A protein surface crowded with carboxylates poses a chemical problem: these groups are comfortable in water, and a binder that covers them must compensate for the water it displaces. The site considered here, on 8-oxo-dGTP diphosphatase from Nocardioides, mixed such acidic residues with aromatic rings, arginines and exposed backbone.

The target sequence was: MNTRATDWSERFPRLFQDAYVDYAAARTSYVEGAAPEDLTTRLHVVAVTDRAEVVVCRDAQGGRFLPGGTRELGESLRDLAERELMEEAGAVLSGDLVHFSSHRADSELAEPYRAHFAHPRTFWGYAVGRVRVTGPPSNPLDGEDIVEVLTLRPSAAADYLAEEEPLHADVLRHADALGLIQGS

The starting design, a 72-residue minibinder, was: GLSMESKREIRKQFRGMVRDRGYDRLDEDEVVDLMAELLDRIGIDLDRDDPDFVELVASMYAWAQKYRAALR

Backbone model:
């Protein structure tokens, strides 16, 4: 049987549109599949509770986002996810991460954005993680000042994110369309 | 101007710089100078009277006062 794969770029054109990201001086492309771990410098997590709700965050400046952030020296991607989930959402992973996409970033800078990053190509990854929310975000002094953490059904979570971070909303919708939130 | 995501990331980098350099205290002029240094390093050209620059400085000065107090 000859079956064509779904072309997600038709459904999520904003997500798949190549872009330029000024703080990284990088051109980005959204790509499907797990990125090489050694080249992955960021991770954001579609964190799903046992009730199939998605964790979303808001900071004191009004930003809305999926929990995640930049990889620190010596961290695995799981270490990064565990740290950011606790810092931003008060949540713990209850299983393995399912990496499903990334922004592939090609930097125009002469030197890497941080000394321990690969350069000039890096990946800013996205993964689904099963979580249990155990309390408030730990909110460390050098992290974002998180003022709201919600667990919402996927469509409501995407709408919440779209207010300030339409790319994260589309990442969430892509994970949902792949069947990763309900469990496959 | 700068997106919300860009400002969030710039703030994160600024906080990292302050932590890594071991500042005990930052006055507002030092915050201005450090912010200008950071933006120059990553290739973002903002005048010091640009609303985004003013916003970044204001937020990081407020943060720096809170950070210093918490380290005691």
């Amino acid at each position: 049987m000859n079956t064509r794969a779904t072309d997600w770029s038709e459904r999520f054109p904003r997500l798949f549109q190549d872009a330029y990201v000024d703080y990284a001086a990088a051109r980005t492309s959204y790509v499907e599949g797990a990125a090489p771990e050694d080249l992955t410098t960021r991770l954001h997590v579609v964190a799903v509770t046992d009730r199939a709700e998605v964790v979303v965050c808001r900071d004191a400046q009004g930003g809305r986002f999926l929990p995640g952030g930049t990889r620190e020296l010596g961290e695995s991607l799981r270490d990064l996810a565990e740290r950011e989930l606790m810092e931003e959402a008060g949540a713990v992973l209850s299983g393995d991460l399912v990496h499903f996409s990334s922004h592939r970033a090609d930097s125009e800078l002469a030197e890497p954005y941080r000394a321990h990053f690969a350069h000039p190509r890096t990946f800013w990854g996205y993964a689904v993680g099963r979580v249990r929310v155990t309390g408030p975000p730990s909110n460390p002094l050098d992290g974002e000042d998180i003022v709201e953490v919600l667990t919402l059904r996927p469509s409501a979570a995407a709408d919440y994110l779209a207010e300030e971070e339409p790319l994260h909303a589309d990442v969430l919708r892509h994970a949902d369309a792949l069947g990763l939130i309900q469990g496959s | 101007g700068l997106s919300m995501e860009s400002k969030r990331e710039i703030r994160k980098q600024f906080r990292g710089m302050v932590r890594d350099r071991g500042y005990d205290r930052l006055d507002e002029d030092e915050v201005v100078d450090l912010m200008a240094e950071l933006l120059d390093r990553i290739g973002i050209d903002l005048d010091r009277d640009d609303p985004d620059f003013v916003e970044l400085v204001a937020s990081m000065y407020a943060w720096a006062q809170k950070y210093r107090a918490a380290l005691r």

The binder's first helix supplied most of the interface, while its third helix met a target loop around Leu141. Each step edited the reference, meaning the best design up to that point. All structures and effects on binding were computed predictions, not measurements.

The first step, p.Arg19Ile, replaced a first-helix arginine that formed a salt bridge with target Asp142. With this edit applied, predicted binding was enhanced, and the variant became the reference. Ile19 rested against Asp142, while binder Met4 lost contact with target Gly63. The bridge may have been worth little, as is common for ion pairs exposed to water.

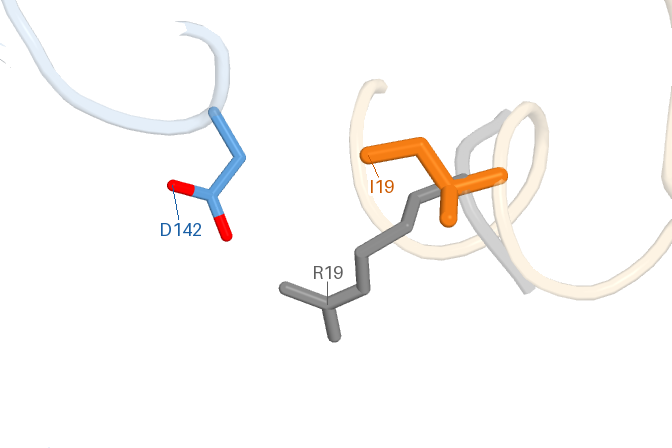
The p.Arg19Ile edit beside target Asp142, with the old side chain gray, the new one orange and the target blue. Throughout, dashed lines are the polar contacts of just the one model drawn; a bond that most other predictions lack is treated as absent in the text.

Next, p.Glu9Leu changed a first-helix glutamate that touched target Tyr23, paired with Arg42 and hydrogen-bonded to Tyr113. The computed outlook for binding was negative, and the edit was dropped. Leu9 lay against Tyr23 and Arg42, but the polar links disappeared, as did binder Glu5's hydrogen bond to Tyr23. Nonpolar contact apparently could not replace them.

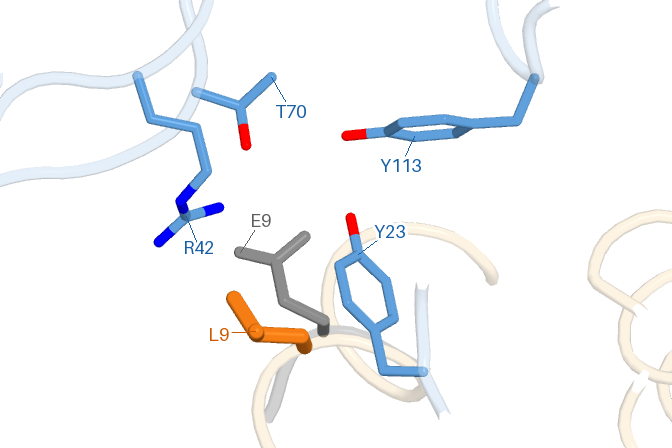
The p.Glu9Leu edit among target Tyr23, Arg42, Thr70 and Tyr113.

Step three combined p.Ser6Ile, p.Arg8Glu and p.Arg11Lys in the first helix. Ser6 had grazed target Asp22 and Tyr23; Arg8 had touched target Phe65 and Glu144 and paired with Glu165; Arg11 had bridged target Asp59 and Glu144 beside Gln61. Modelled binding strength seemed far lower than for the reference, which was retained. No reliable pose emerged. Charge reversal near target acids was a plausible cause, though this step could not separate the edits.

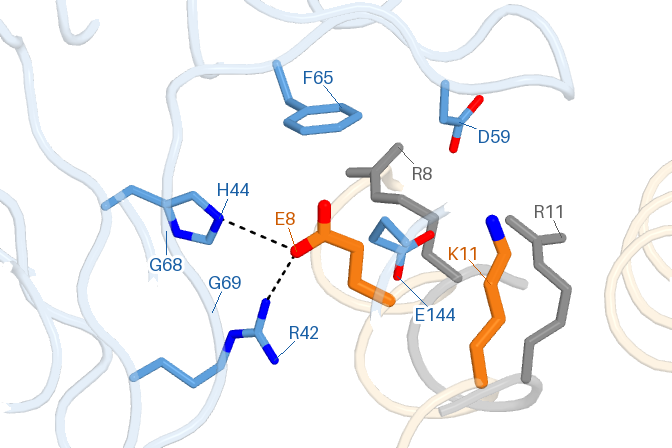
The p.Arg8Glu and p.Arg11Lys edits, with target residues including Asp59, Phe65 and Glu144.

Further along that helix, p.Arg15Leu removed an arginine that lay against target Asp142 and Gly143, hydrogen-bonded to the Asp142 backbone and paired with Glu144. With leucine in place, expected binding was greatly reduced, so arginine stayed. Leu15 kept only the packing against Asp142, suggesting that this loop favored a side chain with polar groups to offer.

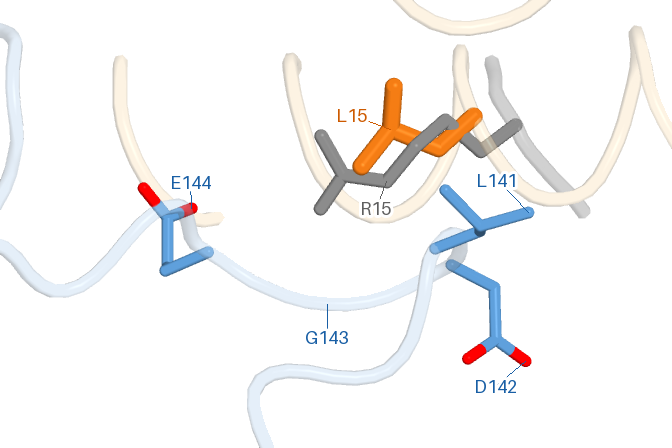
The p.Arg15Leu edit beside target Leu141, Asp142, Gly143 and Glu144.

In step five, p.Arg11Gln put a neutral amide where arginine had touched target Gln61 and bridged Asp59 and Glu144. The predicted outlook was strongly negative, and the reference stood. The binder could not be placed with confidence. Glutamine can donate hydrogen bonds, but probably lacked the reach and charge to engage those acids.

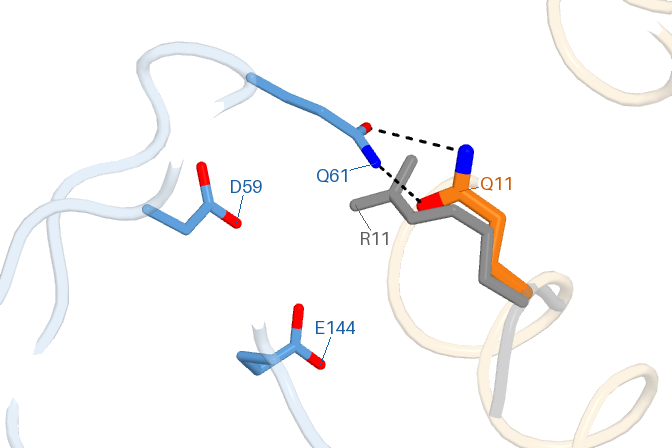
The p.Arg11Gln edit near target Asp59, Gln61 and Glu144.

Then p.Gly16Phe added a ring at a first-helix position with no consistent target contact. Computed binding strength seemed higher than for the reference, and the edit was carried forward. Phe16 settled against target Thr70, Tyr113 and Arg114, while binder Lys12 and Gln13 gained hydrogen bonds to target Thr70 and the Tyr23 backbone, respectively. The ring likely filled unused space, and replacing glycine may also have steadied the helix.

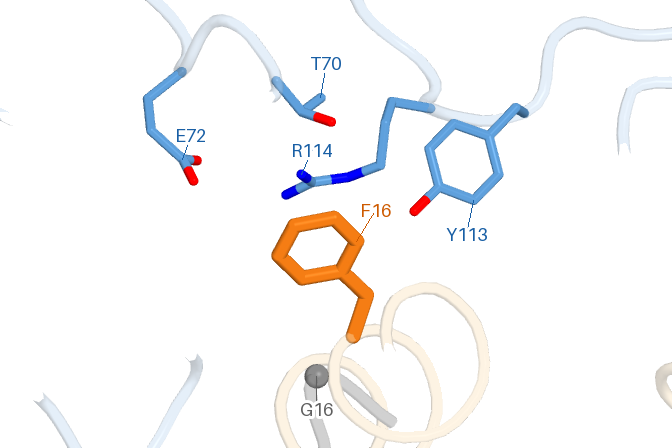
The p.Gly16Phe edit among target Thr70, Glu72, Tyr113 and Arg114.

In the third helix, p.Trp63Gln replaced a tryptophan hydrogen-bonded to the backbone of target Leu141. With this edit applied, predicted binding fell sharply, and the variant was set aside. Gln63 bonded to the backbones of Leu141 and Gly143, while binder Lys12 lost its bond to target Thr70. These contacts did not readily explain so large a drop.

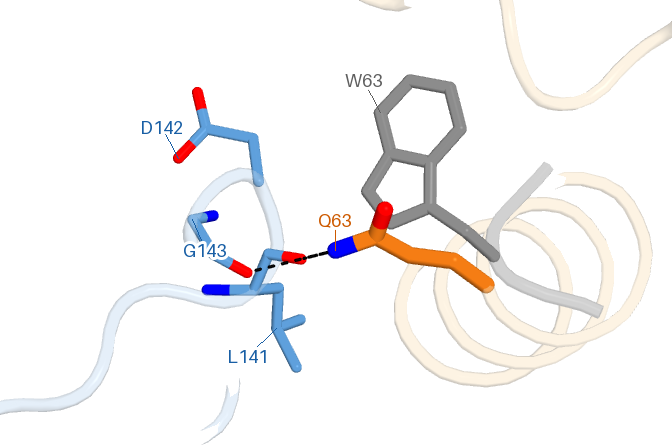
The p.Trp63Gln edit beside target Leu141, Asp142 and Gly143.

One turn along, p.Tyr67Glu exchanged a ring resting on target Leu141 for an acid. The modelled outlook was negative, leaving the reference unchanged. Glu67 still touched Leu141, so the contacts offered no clear reason.

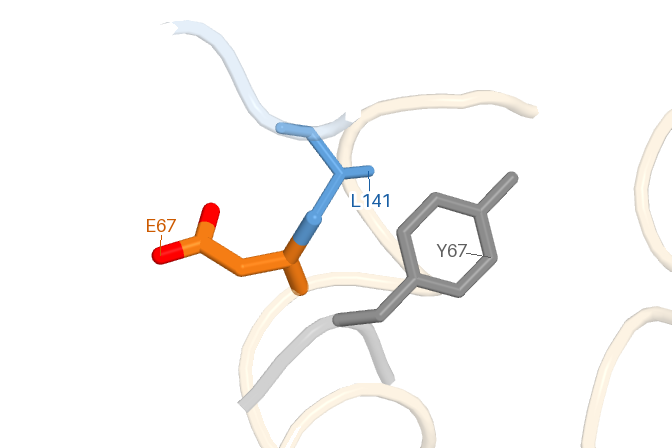
The p.Tyr67Glu edit next to target Leu141.

Step nine joined p.Ser59Val with p.Trp63Gln and p.Tyr67Glu, all in the third helix. Ser59 had only brushed target Gln61, while Trp63 and Tyr67 had engaged target Leu141. Predicted binding strength seemed higher than for the reference, and all three edits were adopted. Val59 and binder Met4 now packed against Gln61, and Gln63 and Glu67 preserved the links to Leu141, although binder Arg15 lost its bridge to target Glu144. Better packing at Gln61 may have helped, but valine was never tried alone. Edits that were unfavorable singly could thus belong to a favorable combination.

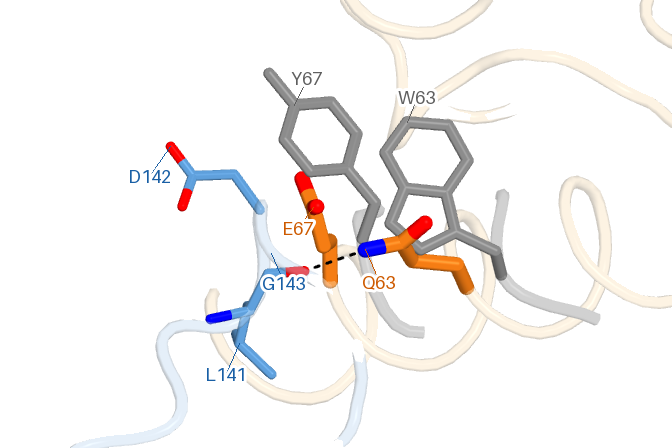
The p.Trp63Gln and p.Tyr67Glu edits beside target Leu141, Asp142 and Gly143.

Back in the first helix came p.Glu5Val, p.Gln13Tyr and p.Arg15Lys. Glu5 had hydrogen-bonded to target Tyr23 while close to the like-charged Glu165; Gln13 had engaged target Tyr113 and the Tyr23 backbone; Arg15 had bonded to the backbone of target Asp142. With these edits applied, expected binding was much reduced, and none was kept. No trustworthy pose remained. Lost hydrogen bonds may have outweighed any relief of charge repulsion.

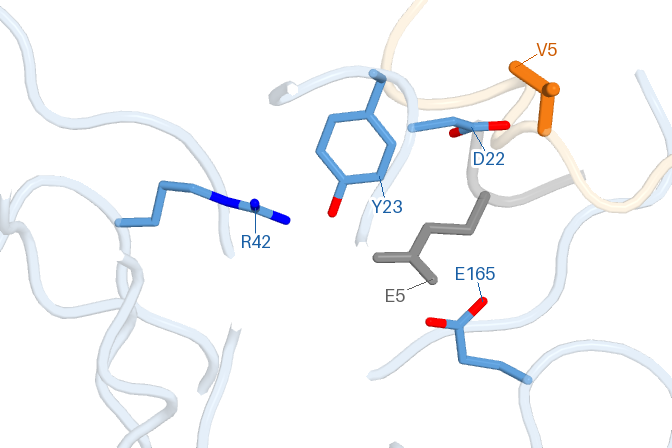
The p.Glu5Val edit, laid onto the earlier design's pose, with target Asp22, Tyr23, Arg42 and Glu165.

The p.Arg8Lys edit altered the binder residue that lay against target Phe65 and Glu144 and paired with Glu165. Its computed outlook was strongly negative, so Arg8 remained. Lys8 kept the packing but paired with target Glu88 instead. Positive charge alone seemed insufficient; the reach and shape of arginine's guanidinium group probably mattered.

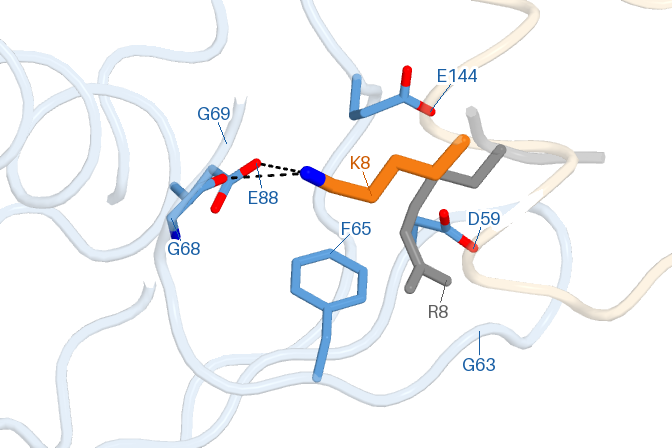
The p.Arg8Lys edit, with target residues including Phe65, Glu88 and Glu144.

Step twelve comprised p.Glu5Asp, p.Phe16Trp and p.Ile44Ala. Glu5 had contacted target Tyr23 and Glu165, Phe16 target Tyr113 and Arg114, and the binder's loop residue Ile44 target Asp22. Modelled binding strength seemed lower than for the reference, which stood. Asp5 paired with target Arg42, Trp16 met target Thr70, Glu72 and Arg114 but not Tyr113, and Ala44 scarcely reached Asp22. Binder Ser6 and Gln13 lost hydrogen bonds. The new contacts apparently did not repay the losses, though no single edit could be blamed.

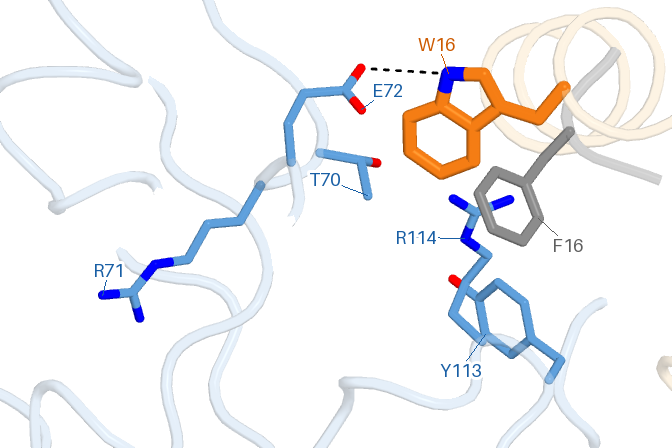
The p.Phe16Trp edit among target Thr70, Arg71, Glu72, Tyr113 and Arg114.

Next were p.Arg11Phe, p.Lys66Tyr and p.Glu67Asp. Arg11 had bridged target Asp59 and Glu144; in the third helix, Lys66 had skimmed target Leu141 and Asp145, and Glu67 had leaned on Leu141. With this set applied, predicted binding dropped steeply, and it was discarded. The binder's placement was uncertain. Removing Arg11 was a reasonable suspect, given the earlier glutamine result, but the other edits may have contributed.

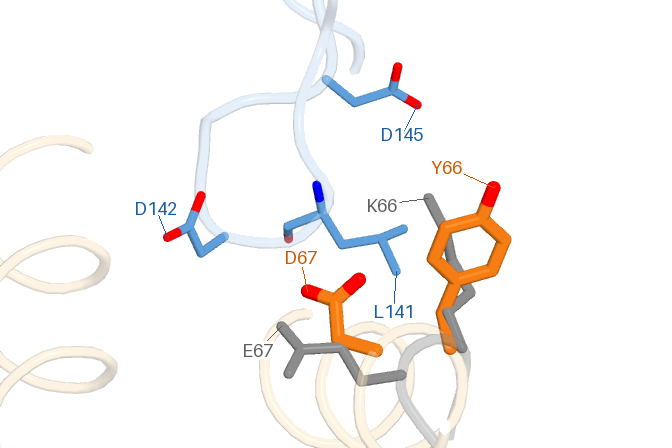
The p.Lys66Tyr and p.Glu67Asp edits, laid onto the earlier design's pose, with target Leu141, Asp142 and Asp145.

Step fourteen grouped p.Leu2Glu, p.Glu5Gln and p.Arg11Ile. Leu2, ahead of the first helix, had lightly touched target Asp22, Glu5 had bonded to target Tyr23, and Arg11 had held its acidic partners. The computed outlook was strongly negative, and the reference was kept. Without a dependable pose the cause stayed open, although the result again fitted a need for Arg11.

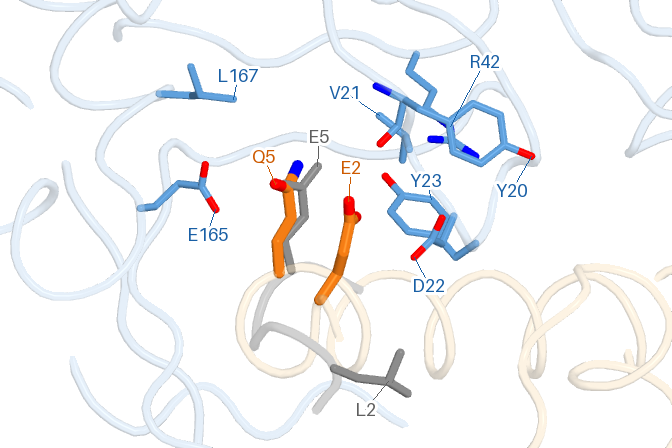
The p.Glu5Gln and p.Leu2Glu edits, with target residues including Asp22, Tyr23, Arg42 and Glu165.

Then p.Gln63Lys changed the third-helix glutamine bonded to the backbone of target Leu141. Expected binding strength seemed far lower than for the reference, so glutamine stayed. Lys63 bonded to the Leu141 and Gly143 backbones, and both it and binder Lys66 paired with target Asp145. These gains left the decline unexplained, a warning against judging a design by its contacts alone.

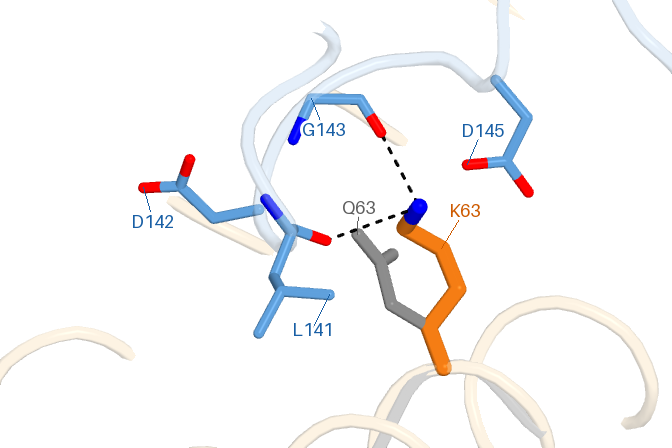
The p.Gln63Lys edit beside target Leu141, Asp142, Gly143 and Asp145.

The p.Ile44Val edit shortened the binder loop residue lying against target Asp22. With valine in place, modelled binding was greatly reduced, and the edit was rejected. Val44 only grazed target Asp22 and Tyr23, and binder Phe16 lost contact with target Tyr113, although binder Ile10 and Arg15 gained contacts. Removing one carbon may have shifted how the whole binder sat.

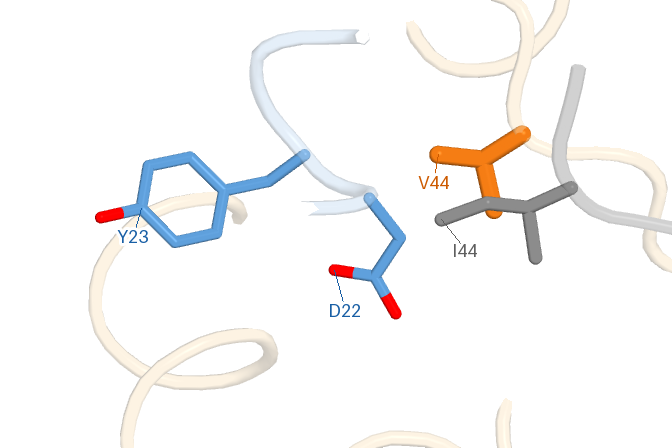
The p.Ile44Val edit near target Asp22 and Tyr23.

In step seventeen, p.Arg8Glu reversed the charge of the residue that touched target Phe65 and Glu144 and paired with Glu165. The predicted outlook was strongly negative, and the reference held. No convincing pose was found, consistent with repulsion between the new carboxylate and the target's acids.

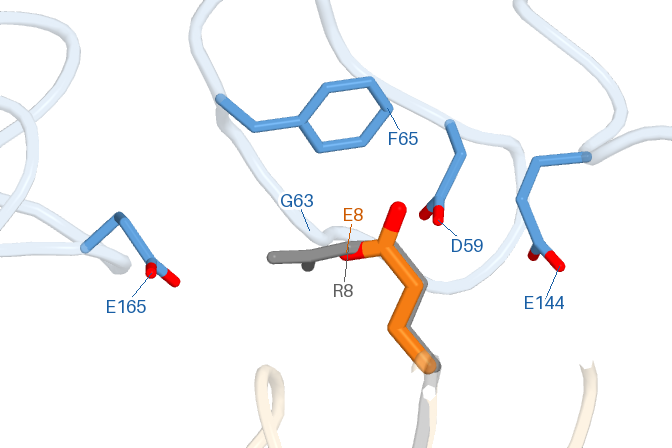
The p.Arg8Glu edit, laid onto the earlier design's pose, with target residues including Phe65, Glu144 and Glu165.

The best design overall came from step nine and carried p.Gly16Phe, p.Arg19Ile, p.Ser59Val, p.Trp63Gln and p.Tyr67Glu. Its predicted binding was far better than that of the starting design, and its interface was modelled with confidence.

Its sequence was: GLSMESKREIRKQFRFMVIDRGYDRLDEDEVVDLMAELLDRIGIDLDRDDPDFVELVAVMYAQAQKERAALR

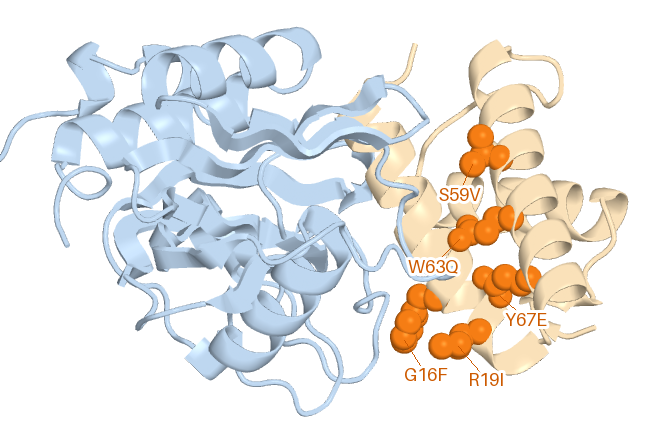
The final complex, with the target pale blue, the binder pale orange and side chains that differ from the start as orange spheres.

The predictions favored a binder whose first helix presented arginines to the target's acids: Arg8 to Glu165, Arg11 to Asp59 and Glu144, and Arg15 to the Asp142 backbone. They also favored glutamate at binder position 9, facing target Arg42. Around these polar anchors they preferred well-fitted nonpolar side chains, with phenylalanine at 16 against target Tyr113 and Arg114, isoleucine at 44 against target Asp22, and isoleucine over arginine at 19. In the third helix, Val59, Gln63 and Glu67 were favored as a set, facing target Gln61 and Leu141. The changes to avoid, by these predictions, were neutralizing or reversing the anchoring charges, placing lysine at 8 or 63, and shortening Ile44, however conservative some of those edits might look.